# Side-chain recognition between a minibinder and a flagellar brake protein

Target, a flagellar brake protein from Pseudomonadota (possibly a single domain): MAENSASQQNPEFKADAANIDKQKMSLERLGLAIGDLLTVETVSPKRKLNTKLIGFLSGHSILVASPTTGGKDVVLEQSTPLTVRGMVRNQAYAFSTRVVYRSWQPYGYYHLAFPSEMVTVEVRKTSRVTVNLPAVIDSEFDIGRDEWPKSAVVQDLSTNGAGLLSRQILGEKDHEIRLKLNLSISDIHRTIELPCVIRNGLVVDKSSGSHYLFGVEFENATSADRLTIASFLYEIDGDH

Starting binder, 74 residues: SFFSEEALAWARYIIQEFPDDEDNEDSDDALLANIREAEKPFGSSENFLRGLESEGVDEDSPFYRRVRRIIRRR

Backbone model:
Amino acid sequence: MAENSASQQNPEFKADAANIDKQKMSLERLGLAIGDLLTVETVSPKRKLNTKLIGFLSGHSILVASPTTGGKDVVLEQSTPLTVRGMVRNQAYAFSTRVVYRSWQPYGYYHLAFPSEMVTVEVRKTSRVTVNLPAVIDSEFDIGRDEWPKSAVVQDLSTNGAGLLSRQILGEKDHEIRLKLNLSISDIHRTIELPCVIRNGLVVDKSSGSHYLFGVEFENATSADRLTIASFLYEIDGDH
Amino acid sequence: SFFSEEALAWARYIIQEFPDDEDNEDSDDALLANIREAEKPFGSSENFLRGLESEGVDEDSPFYRRVRRIIRRR
């Protein structure tokens, strides 16, 4: 039975048509600054262009630099409908607008209609949950000076993988390791052992010395193990 | 997490706003500009790539390879 992996990516703000809460968010409250990068999206044809905020006067217009692609200015016709998207203070935003006027003196810039409402676009939460779980790591491949088993702390966990922090070298990319966890779900303790493949690693220097961060992907986890992880994550993440 | 909330928010934003099926020249230019902004709280392009991995992007994925390719266009 094949899992449709494409569905994991469908909920990216593309399904935002069903999320139309217009809770009177105003542009003035976003905290935009002069020079902030804005992504401008046209409709027909659909294009993503770069521009920068020059400024705005509430109730009148938003001023942006001439949009560019490939280092070349893109001319937008009057009344062209646009979606403007950006990121400020950990918050993604979007608003619909249109070209009101193009000025080419003393340089090229555009007046966009000042939006009466804007959509705050929530960045989709990953399925990964921040945790702090002791873990025991084992492997058939010797590396570093320490003998197996080694210790790590799981710092994030999903049903497909984990981020591990260790003071010991666990392996290199593509090395196989086994991750042993004890999870507590509603006072029921379950010990699971998960075959993993190391996908990346990083040395993180801290005042207390070097630490090693490893991203691992679970390989051939059983349905029971996946359900156990999912249940654990739902319980700890559901009270956010 | 090793990265700040600001950095991770930028990584999530990049992942969600530049999906794989928009791999074209216009989208690549927009993506590069946004990567340059996202890199700031990470301190480097390499750290930004690690942030993407931390947020669940497989380094063998088409998206990750696209980002690496675009970063190298400097």

The site consisted of target strands and neighbouring loops. In the starting model, the binder's first helix laid Trp10 and Tyr13 against target Met87. Its second helix covered target Leu37, with Asn34 hydrogen-bonded to target Thr39 and Asp26 paired with target Arg47. Near the binder's N-terminus, Phe2 rested on target Leu213.

All structures and changes in binding came from computation, not experiment. Each design was made from, and compared with, the best sequence so far, called the template. Substitutions always refer to the binder.

1. Phe2Met + Ala9Tyr + Arg50Ser made predicted binding much weaker. Phe2 had lain against target Leu213 and Ala9 against target Asn90, while Arg50 only grazed target Asn200 and Gly201. The design could not be placed reliably on the target. Tyrosine may have been too bulky for the space around Ala9, but any of the substitutions could have been responsible.

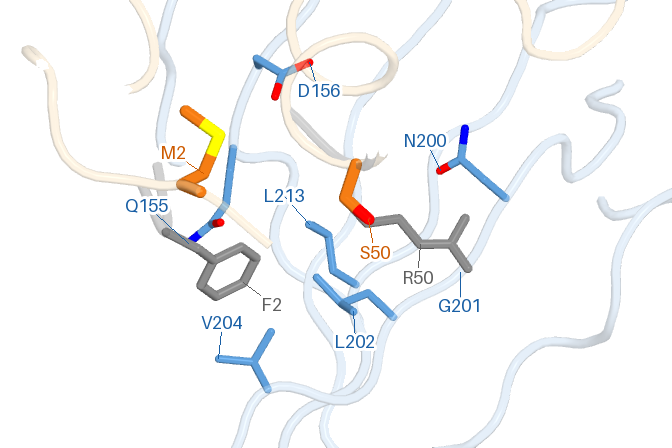
Phe2Met and Arg50Ser near target Asn200, Gly201 and Leu213, with old side chains in gray, new ones in orange and target residues in blue. These views use one predicted model apiece and draw its polar contacts as dashes; the text counts only contacts that most of the models share.

2. Ala9Gln + Glu22Asp ranked lower. Gln9 kept the contact with target Asn90 and reached target Val123. Glu22 had formed salt bridges with target Lys46 and Lys48, despite lying near target Glu41, whereas the shorter Asp22 had no lasting partner. The binder shifted and its Asp21 paired with target Lys14 and Lys48, apparently without making up the loss.

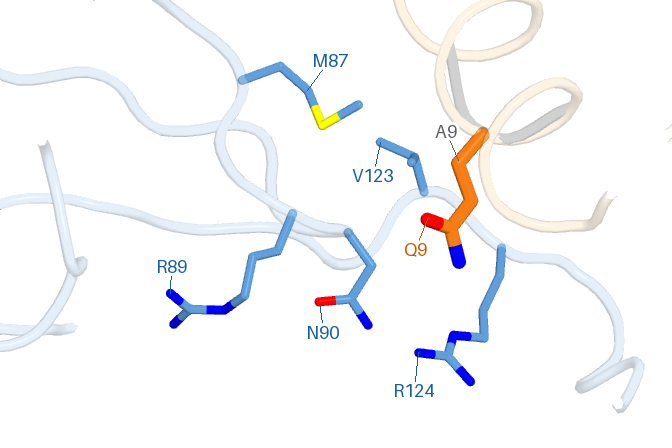
Ala9Gln beside target Asn90 and Val123.

3. With Tyr13Ser + Ala33Leu, predicted affinity fell sharply, and no dependable binding mode emerged. The Tyr13 ring had covered target Gly86, Met87 and Ala92, a surface that serine is too small to span. Ala33 had sat against target Leu37, where leucine might be crowded. Either change could explain the result.

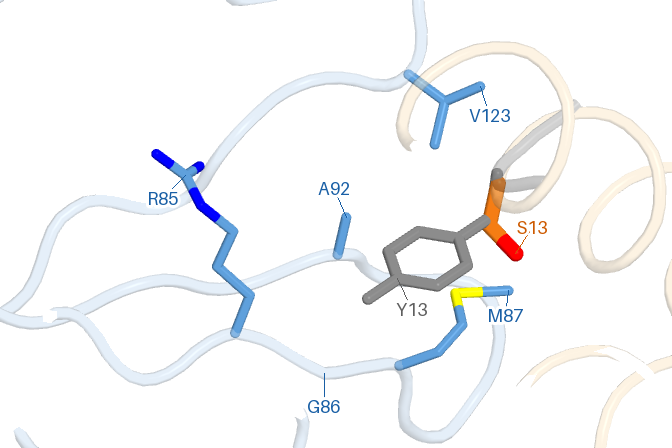
Tyr13Ser beside target Gly86, Met87 and Ala92.

4. Asp29Glu + Glu53Leu left the ranking essentially unchanged. In a shifted pose, Glu29 kept the hydrogen bond to the backbone of target Gly70 and still touched target Thr69, but lost the hydrogen bonds to Thr69 and target Asn50. Leu53 gave up a marginal contact with target Asn200. A new bond from binder Tyr13 to the backbone of target Gly86 may have compensated. The template was retained.

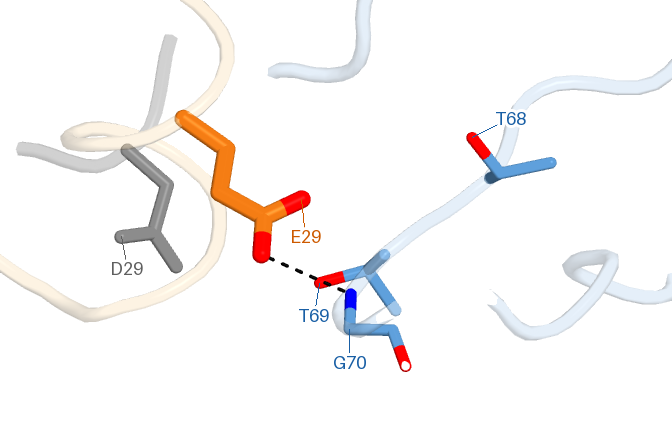
Asp29Glu beside target Thr69 and Gly70.

5. Phe2Ile + Ala9Ile gave about the same predicted affinity and was not adopted. Ile2 only brushed target Leu202 and Leu213, where phenylalanine had settled against the latter. Ile9 exchanged target Asn90 for Val123, a reasonable nonpolar partner. Small gains and losses may have cancelled.

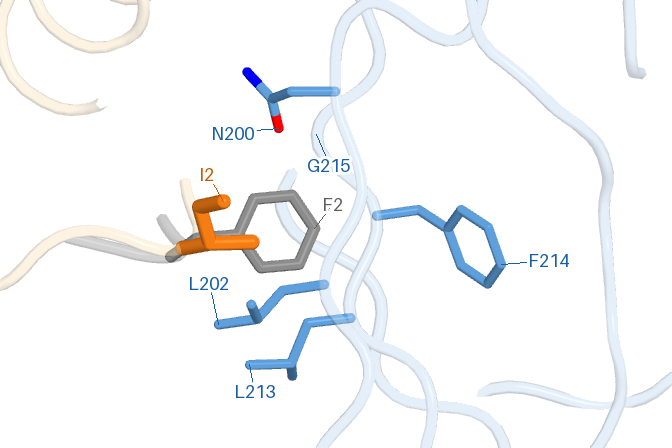
Phe2Ile near target Leu202 and Leu213.

6. Ser27Asn + Leu32Asp strengthened predicted binding and became the template. Neither original residue had held a target contact. Asn27 now lay against target Lys48 and hydrogen-bonded to its backbone, as an amide side chain readily can, while Asp32 remained unengaged. The binder moved, and its Asp26 let go of target Thr69. The new bond may have helped, though neither substitution was tested alone.

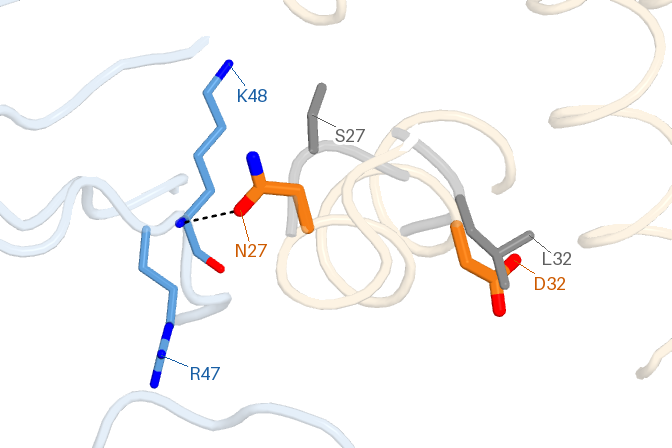
Ser27Asn and Leu32Asp, with target Arg47 and Lys48.

7. Asn34His + Glu55Arg ranked far lower. His34 preserved the contact with target Leu37 and the hydrogen bond to target Thr39, and neither residue at position 55 engaged the target steadily. The pose changed, however, breaking the links from binder Glu17 to target Arg85 and from the binder's Asp29 backbone to target Asn50. Reversing a charge in the vicinity of target Arg124 may have contributed.

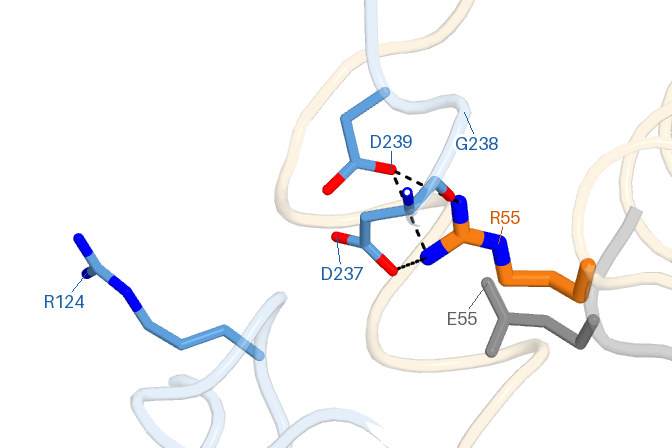
Glu55Arg, with target Arg124, Asp237 and Asp239.

8. Predicted binding was far weaker for Ala9Ile + Glu55Trp, whose position on the target was uncertain. Ala9 had touched target Asn90, and Glu55 had lacked a regular partner. Because Ile9 had been tolerated in design 5, suspicion fell on replacing the acid with a large aromatic ring, although that earlier design had a different background.

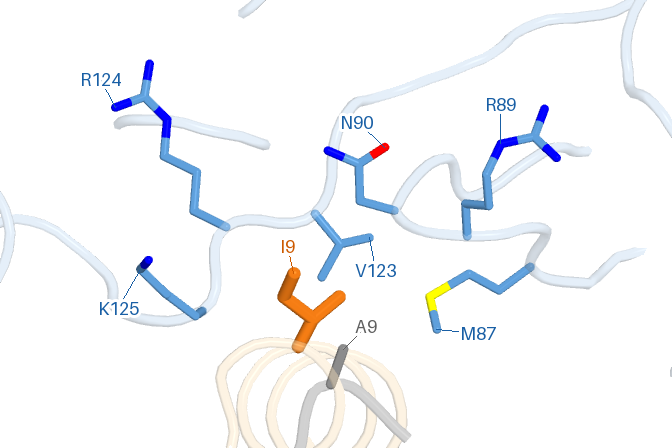
Ala9Ile near target Met87, Asn90 and Val123.

9. Phe2Leu + Glu55Leu also lowered predicted affinity greatly. Phe2 had contacted target Leu213 and Phe214, while Leu2 found similarly nonpolar partners in target Leu202 and Leu213. Position 55 stayed free, and the binder's Asp29 backbone lost its bond to target Asn50. These changes hardly explained so large a drop, but the acid at position 55 had again been removed.

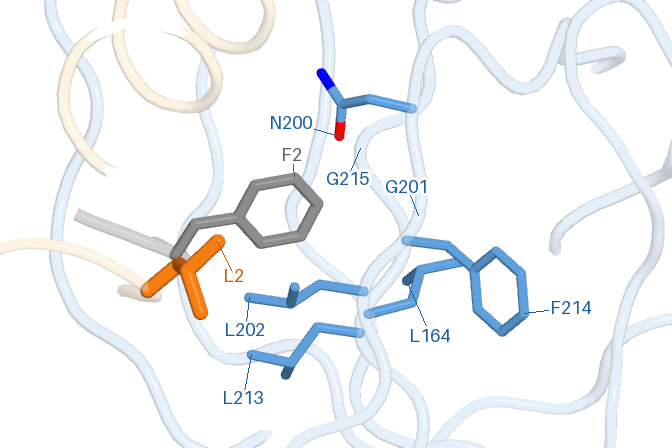
Phe2Leu among target Leu202, Leu213 and Phe214.

10. Pro19Lys + Asn27Thr ranked higher, and both were carried forward. Neither new side chain held a target contact, so Asn27's bond to target Lys48 proved dispensable. The binder repositioned, its Asp21 forming salt bridges with target Lys14 and Lys48 and its Asp26 regaining the hydrogen bond to target Thr69. The benefit was probably indirect, perhaps because removing the rigid proline let the acidic loop adjust.

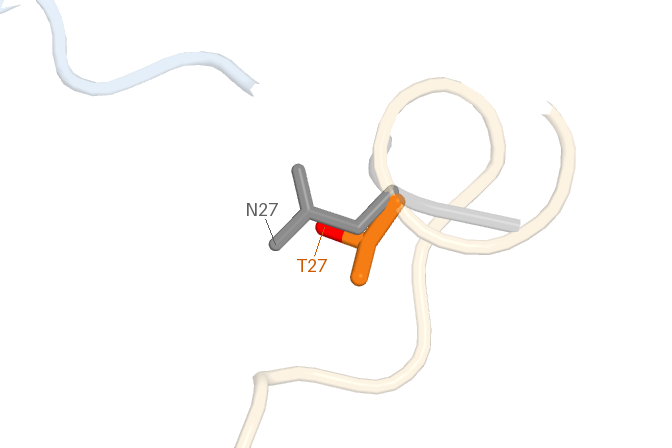
Asn27Thr, with no target residue near enough to be drawn.

11. Ala9Ile + Phe18Tyr + Glu25Gln weakened predicted binding markedly. Ile9 added target Met87 and Val123 to the Asn90 contact, Tyr18 leaned more firmly on target Lys48, and the previously free position 25 skimmed target Thr69. Yet the pose shifted, separating binder Arg12 from target Val123 and binder Asp29 from target Asn50. Local gains seem to have come at the expense of the overall fit.

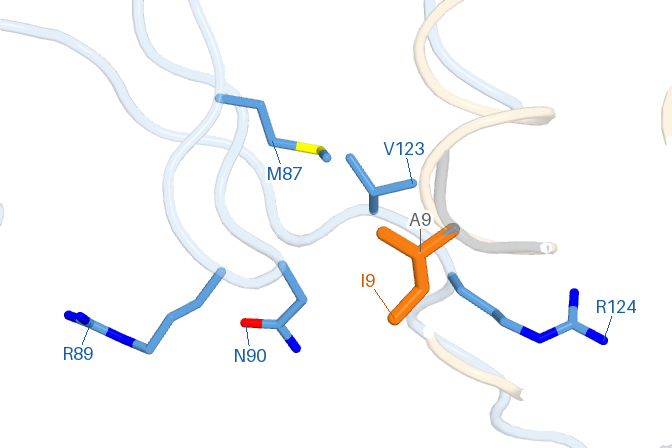
Ala9Ile among target Met87, Asn90 and Val123.

12. Phe2Ile + Glu5Asp + Arg12Thr raised predicted affinity and gave a new template. Phe2 had by now lost steady contact, whereas Ile2 nestled among target Asn200, Gly201, Leu202, Leu213 and Phe214. Glu5 had grazed target Asn90 and Arg124, but Asp5 formed a salt bridge with target Arg128. Thr12 kept arginine's contacts with target Val123 and Arg124 and added a hydrogen bond to the latter. In the new pose, binder Leu8 and Glu55 also engaged Arg124. Removing a positive charge beside this arginine plausibly helped. Ile2 had brought no net gain in design 5, so its value may depend on its companions.

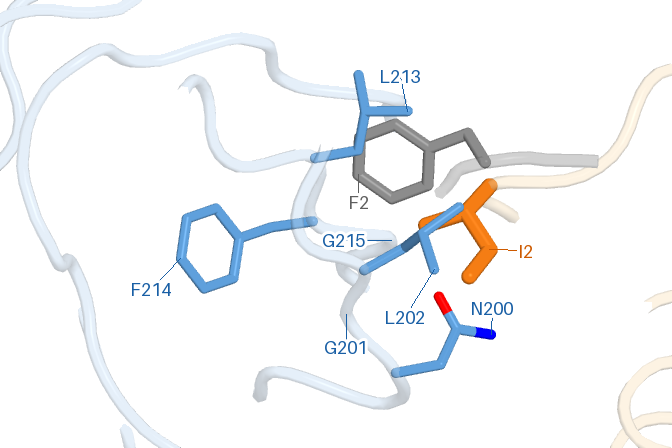
Phe2Ile among target Asn200, Gly201, Leu202, Leu213 and Phe214.

13. Glu25Thr + Asn34Asp ranked far below the template and yielded no trustworthy placement. Glu25 had scarcely reached target Thr69, while Asn34 had touched target Leu37 and hydrogen-bonded to target Thr39. Aspartate would put a charge beside the leucine and could not donate a hydrogen bond. However, neutral histidine had also appeared in a much poorer design, as had the loss of Glu25, so the cause remained open.

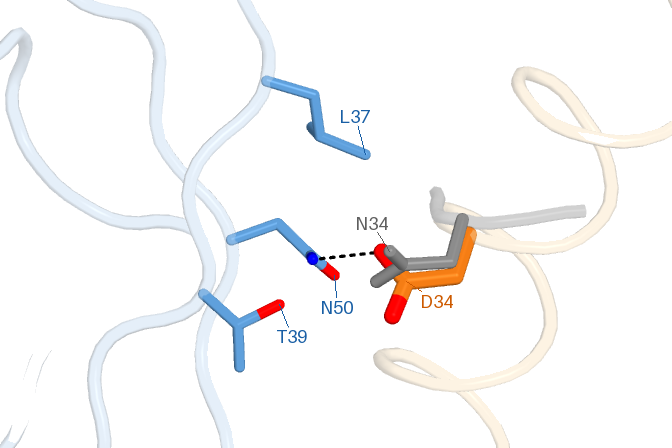
Asn34Asp beside target Leu37, Thr39 and Asn50.

14. For Glu17His + Glu55Tyr, predicted affinity was much lower. Glu17 had made only faint contacts, whereas His17 lay against target Arg85 and bonded through its backbone to target Lys48. Tyr55 traded the salt bridge with target Arg124 for contact with target Phe13, and binder Thr12 also lost Arg124. The polar network around that arginine appeared to be worth more than the new packing.

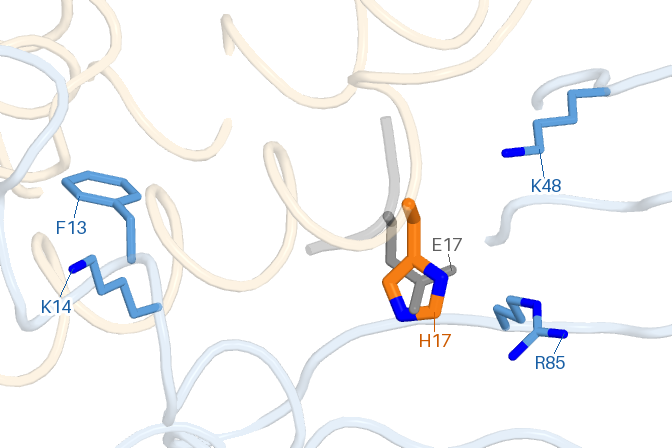
Glu17His near target Phe13, Lys14, Lys48 and Arg85.

15. Leu8Gln + Asp29Thr ranked lower. Gln8 stayed against target Arg124 and added a hydrogen bond. Thr29 preserved the bonds to target Asn50 and Gly70 and also touched target Thr69. Elsewhere, binder Ile2 lost contact with target Gly201 and binder Thr12 lost its packing against Arg124. The contacts at the substituted positions did not account for the decline.

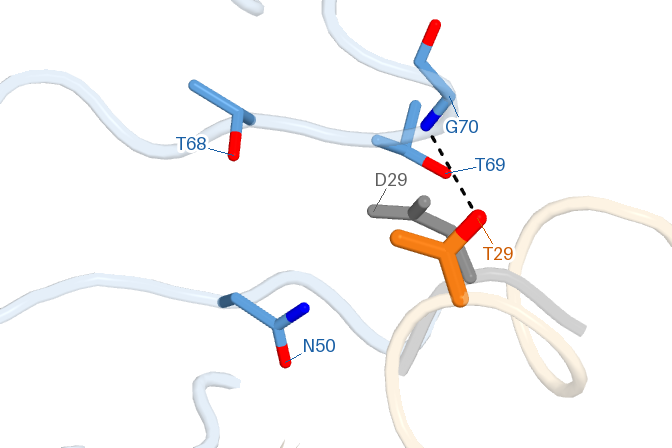
Asp29Thr beside target Asn50, Thr69 and Gly70.

16. Ser1Met + Phe3Tyr + Glu55Asp gave weaker predicted binding. Met1 replaced serine's glancing contacts by resting on target Val204. Tyr3 lost the backbone hydrogen bond that Phe3 had made to target Arg128 and merely skirted target Leu202, while binder Ile2 withdrew from target Asn200, Gly201 and Leu202. Asp55 preserved the salt bridge to target Arg124, which suggested that the disturbed N-terminus was the costlier change.

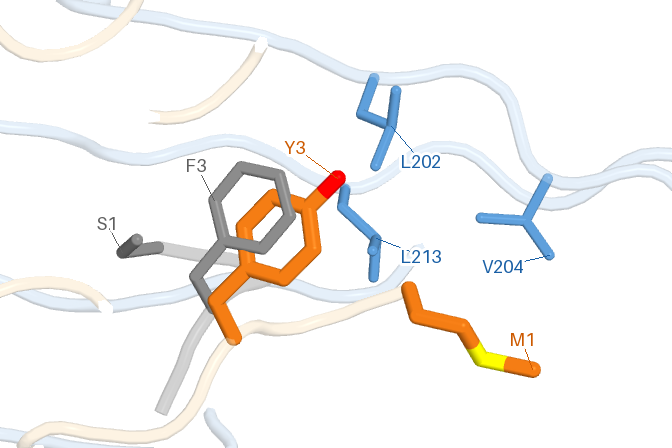
Ser1Met and Phe3Tyr near target Leu202, Val204 and Leu213.

17. Asp21Ser + Glu37Lys brought a steep fall in predicted affinity. Ser21 still touched target Lys48 but could not reproduce aspartate's salt bridges to it and to target Lys14. Lys37 lay against target Leu37 as glutamate had. Binder Glu17 gained salt bridges to target Lys48 and Arg85, while binder Asp29 lost target Asn50. Both substitutions made the binder more positive, which probably suited this basic site poorly.

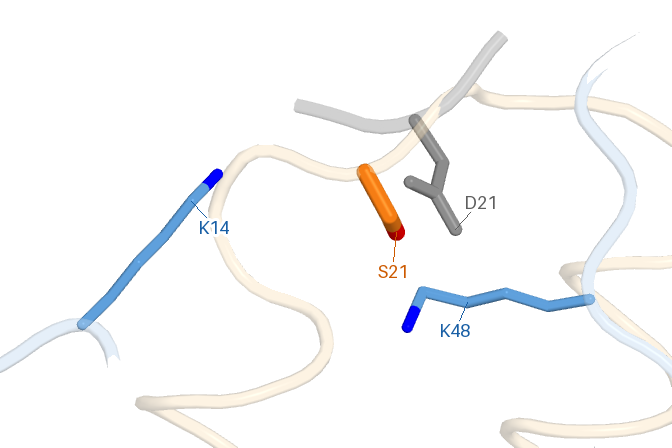
Asp21Ser beside target Lys14 and Lys48.

18. Asp21Asn + Ala30Thr + Glu55Gln ranked far lower, with no credible arrangement on the target. The amides preserved the shapes of the acids but removed the charges that had paired with target Lys14, Lys48 and Arg124. Threonine also added a branch where Ala30 had fitted against target Lys48. Charge loss was a likely explanation, though crowding could not be excluded.

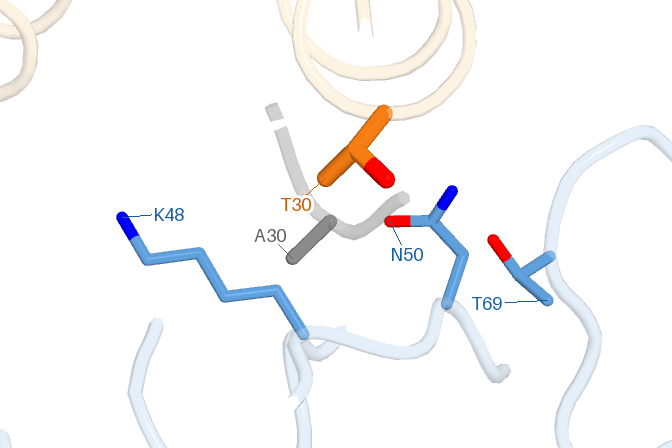
Ala30Thr near target Lys48, Asn50 and Thr69.

The best sequence overall was design 12, which differed from the start by Phe2Ile + Glu5Asp + Arg12Thr + Pro19Lys + Ser27Thr + Leu32Asp. It ranked far above the starting binder, and its interface was modelled with confidence.

Final binder: SIFSDEALAWATYIIQEFKDDEDNEDTDDALDANIREAEKPFGSSENFLRGLESEGVDEDSPFYRRVRRIIRRR

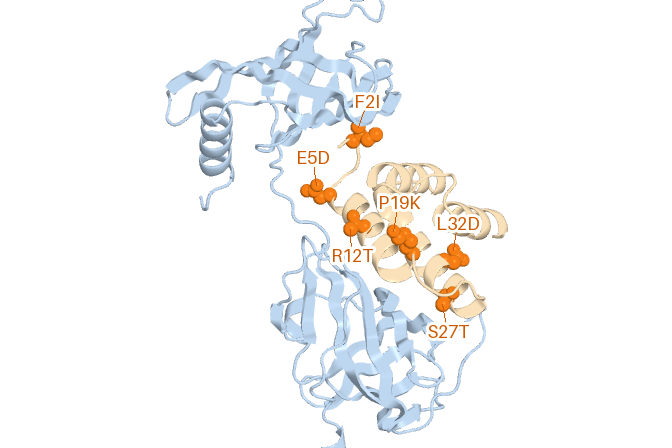
The whole final complex, with the target in pale blue, the binder in pale orange and side chains that differ from the start as orange spheres.

The predictions favored a binder that met the target's basic residues with acids: Asp5 at Arg128, Asp21 at Lys14 and Lys48, Asp26 at Arg47, and Glu55 at Arg124. Every design that removed the acid from binder position 21 or 55 ranked far lower, although each carried other substitutions too. Binder Leu8 and the small, neutral Thr12 completed the contacts around target Arg124.

Nonpolar anchors complemented these charges. The preferred binder placed the branched Ile2 against target Leu202, Leu213 and Phe214, and the aromatic Trp10 and Tyr13 over target Met87. It kept alanine at the close contacts of positions 9, 30 and 33, and used Asp29 and Asn34 for hydrogen bonds to target Asn50, Gly70 and Thr39. On this evidence, the changes to avoid were neutralizing the paired acids, shrinking binder Tyr13, enlarging those alanines, and gaining a local contact while unseating the rest of the interface.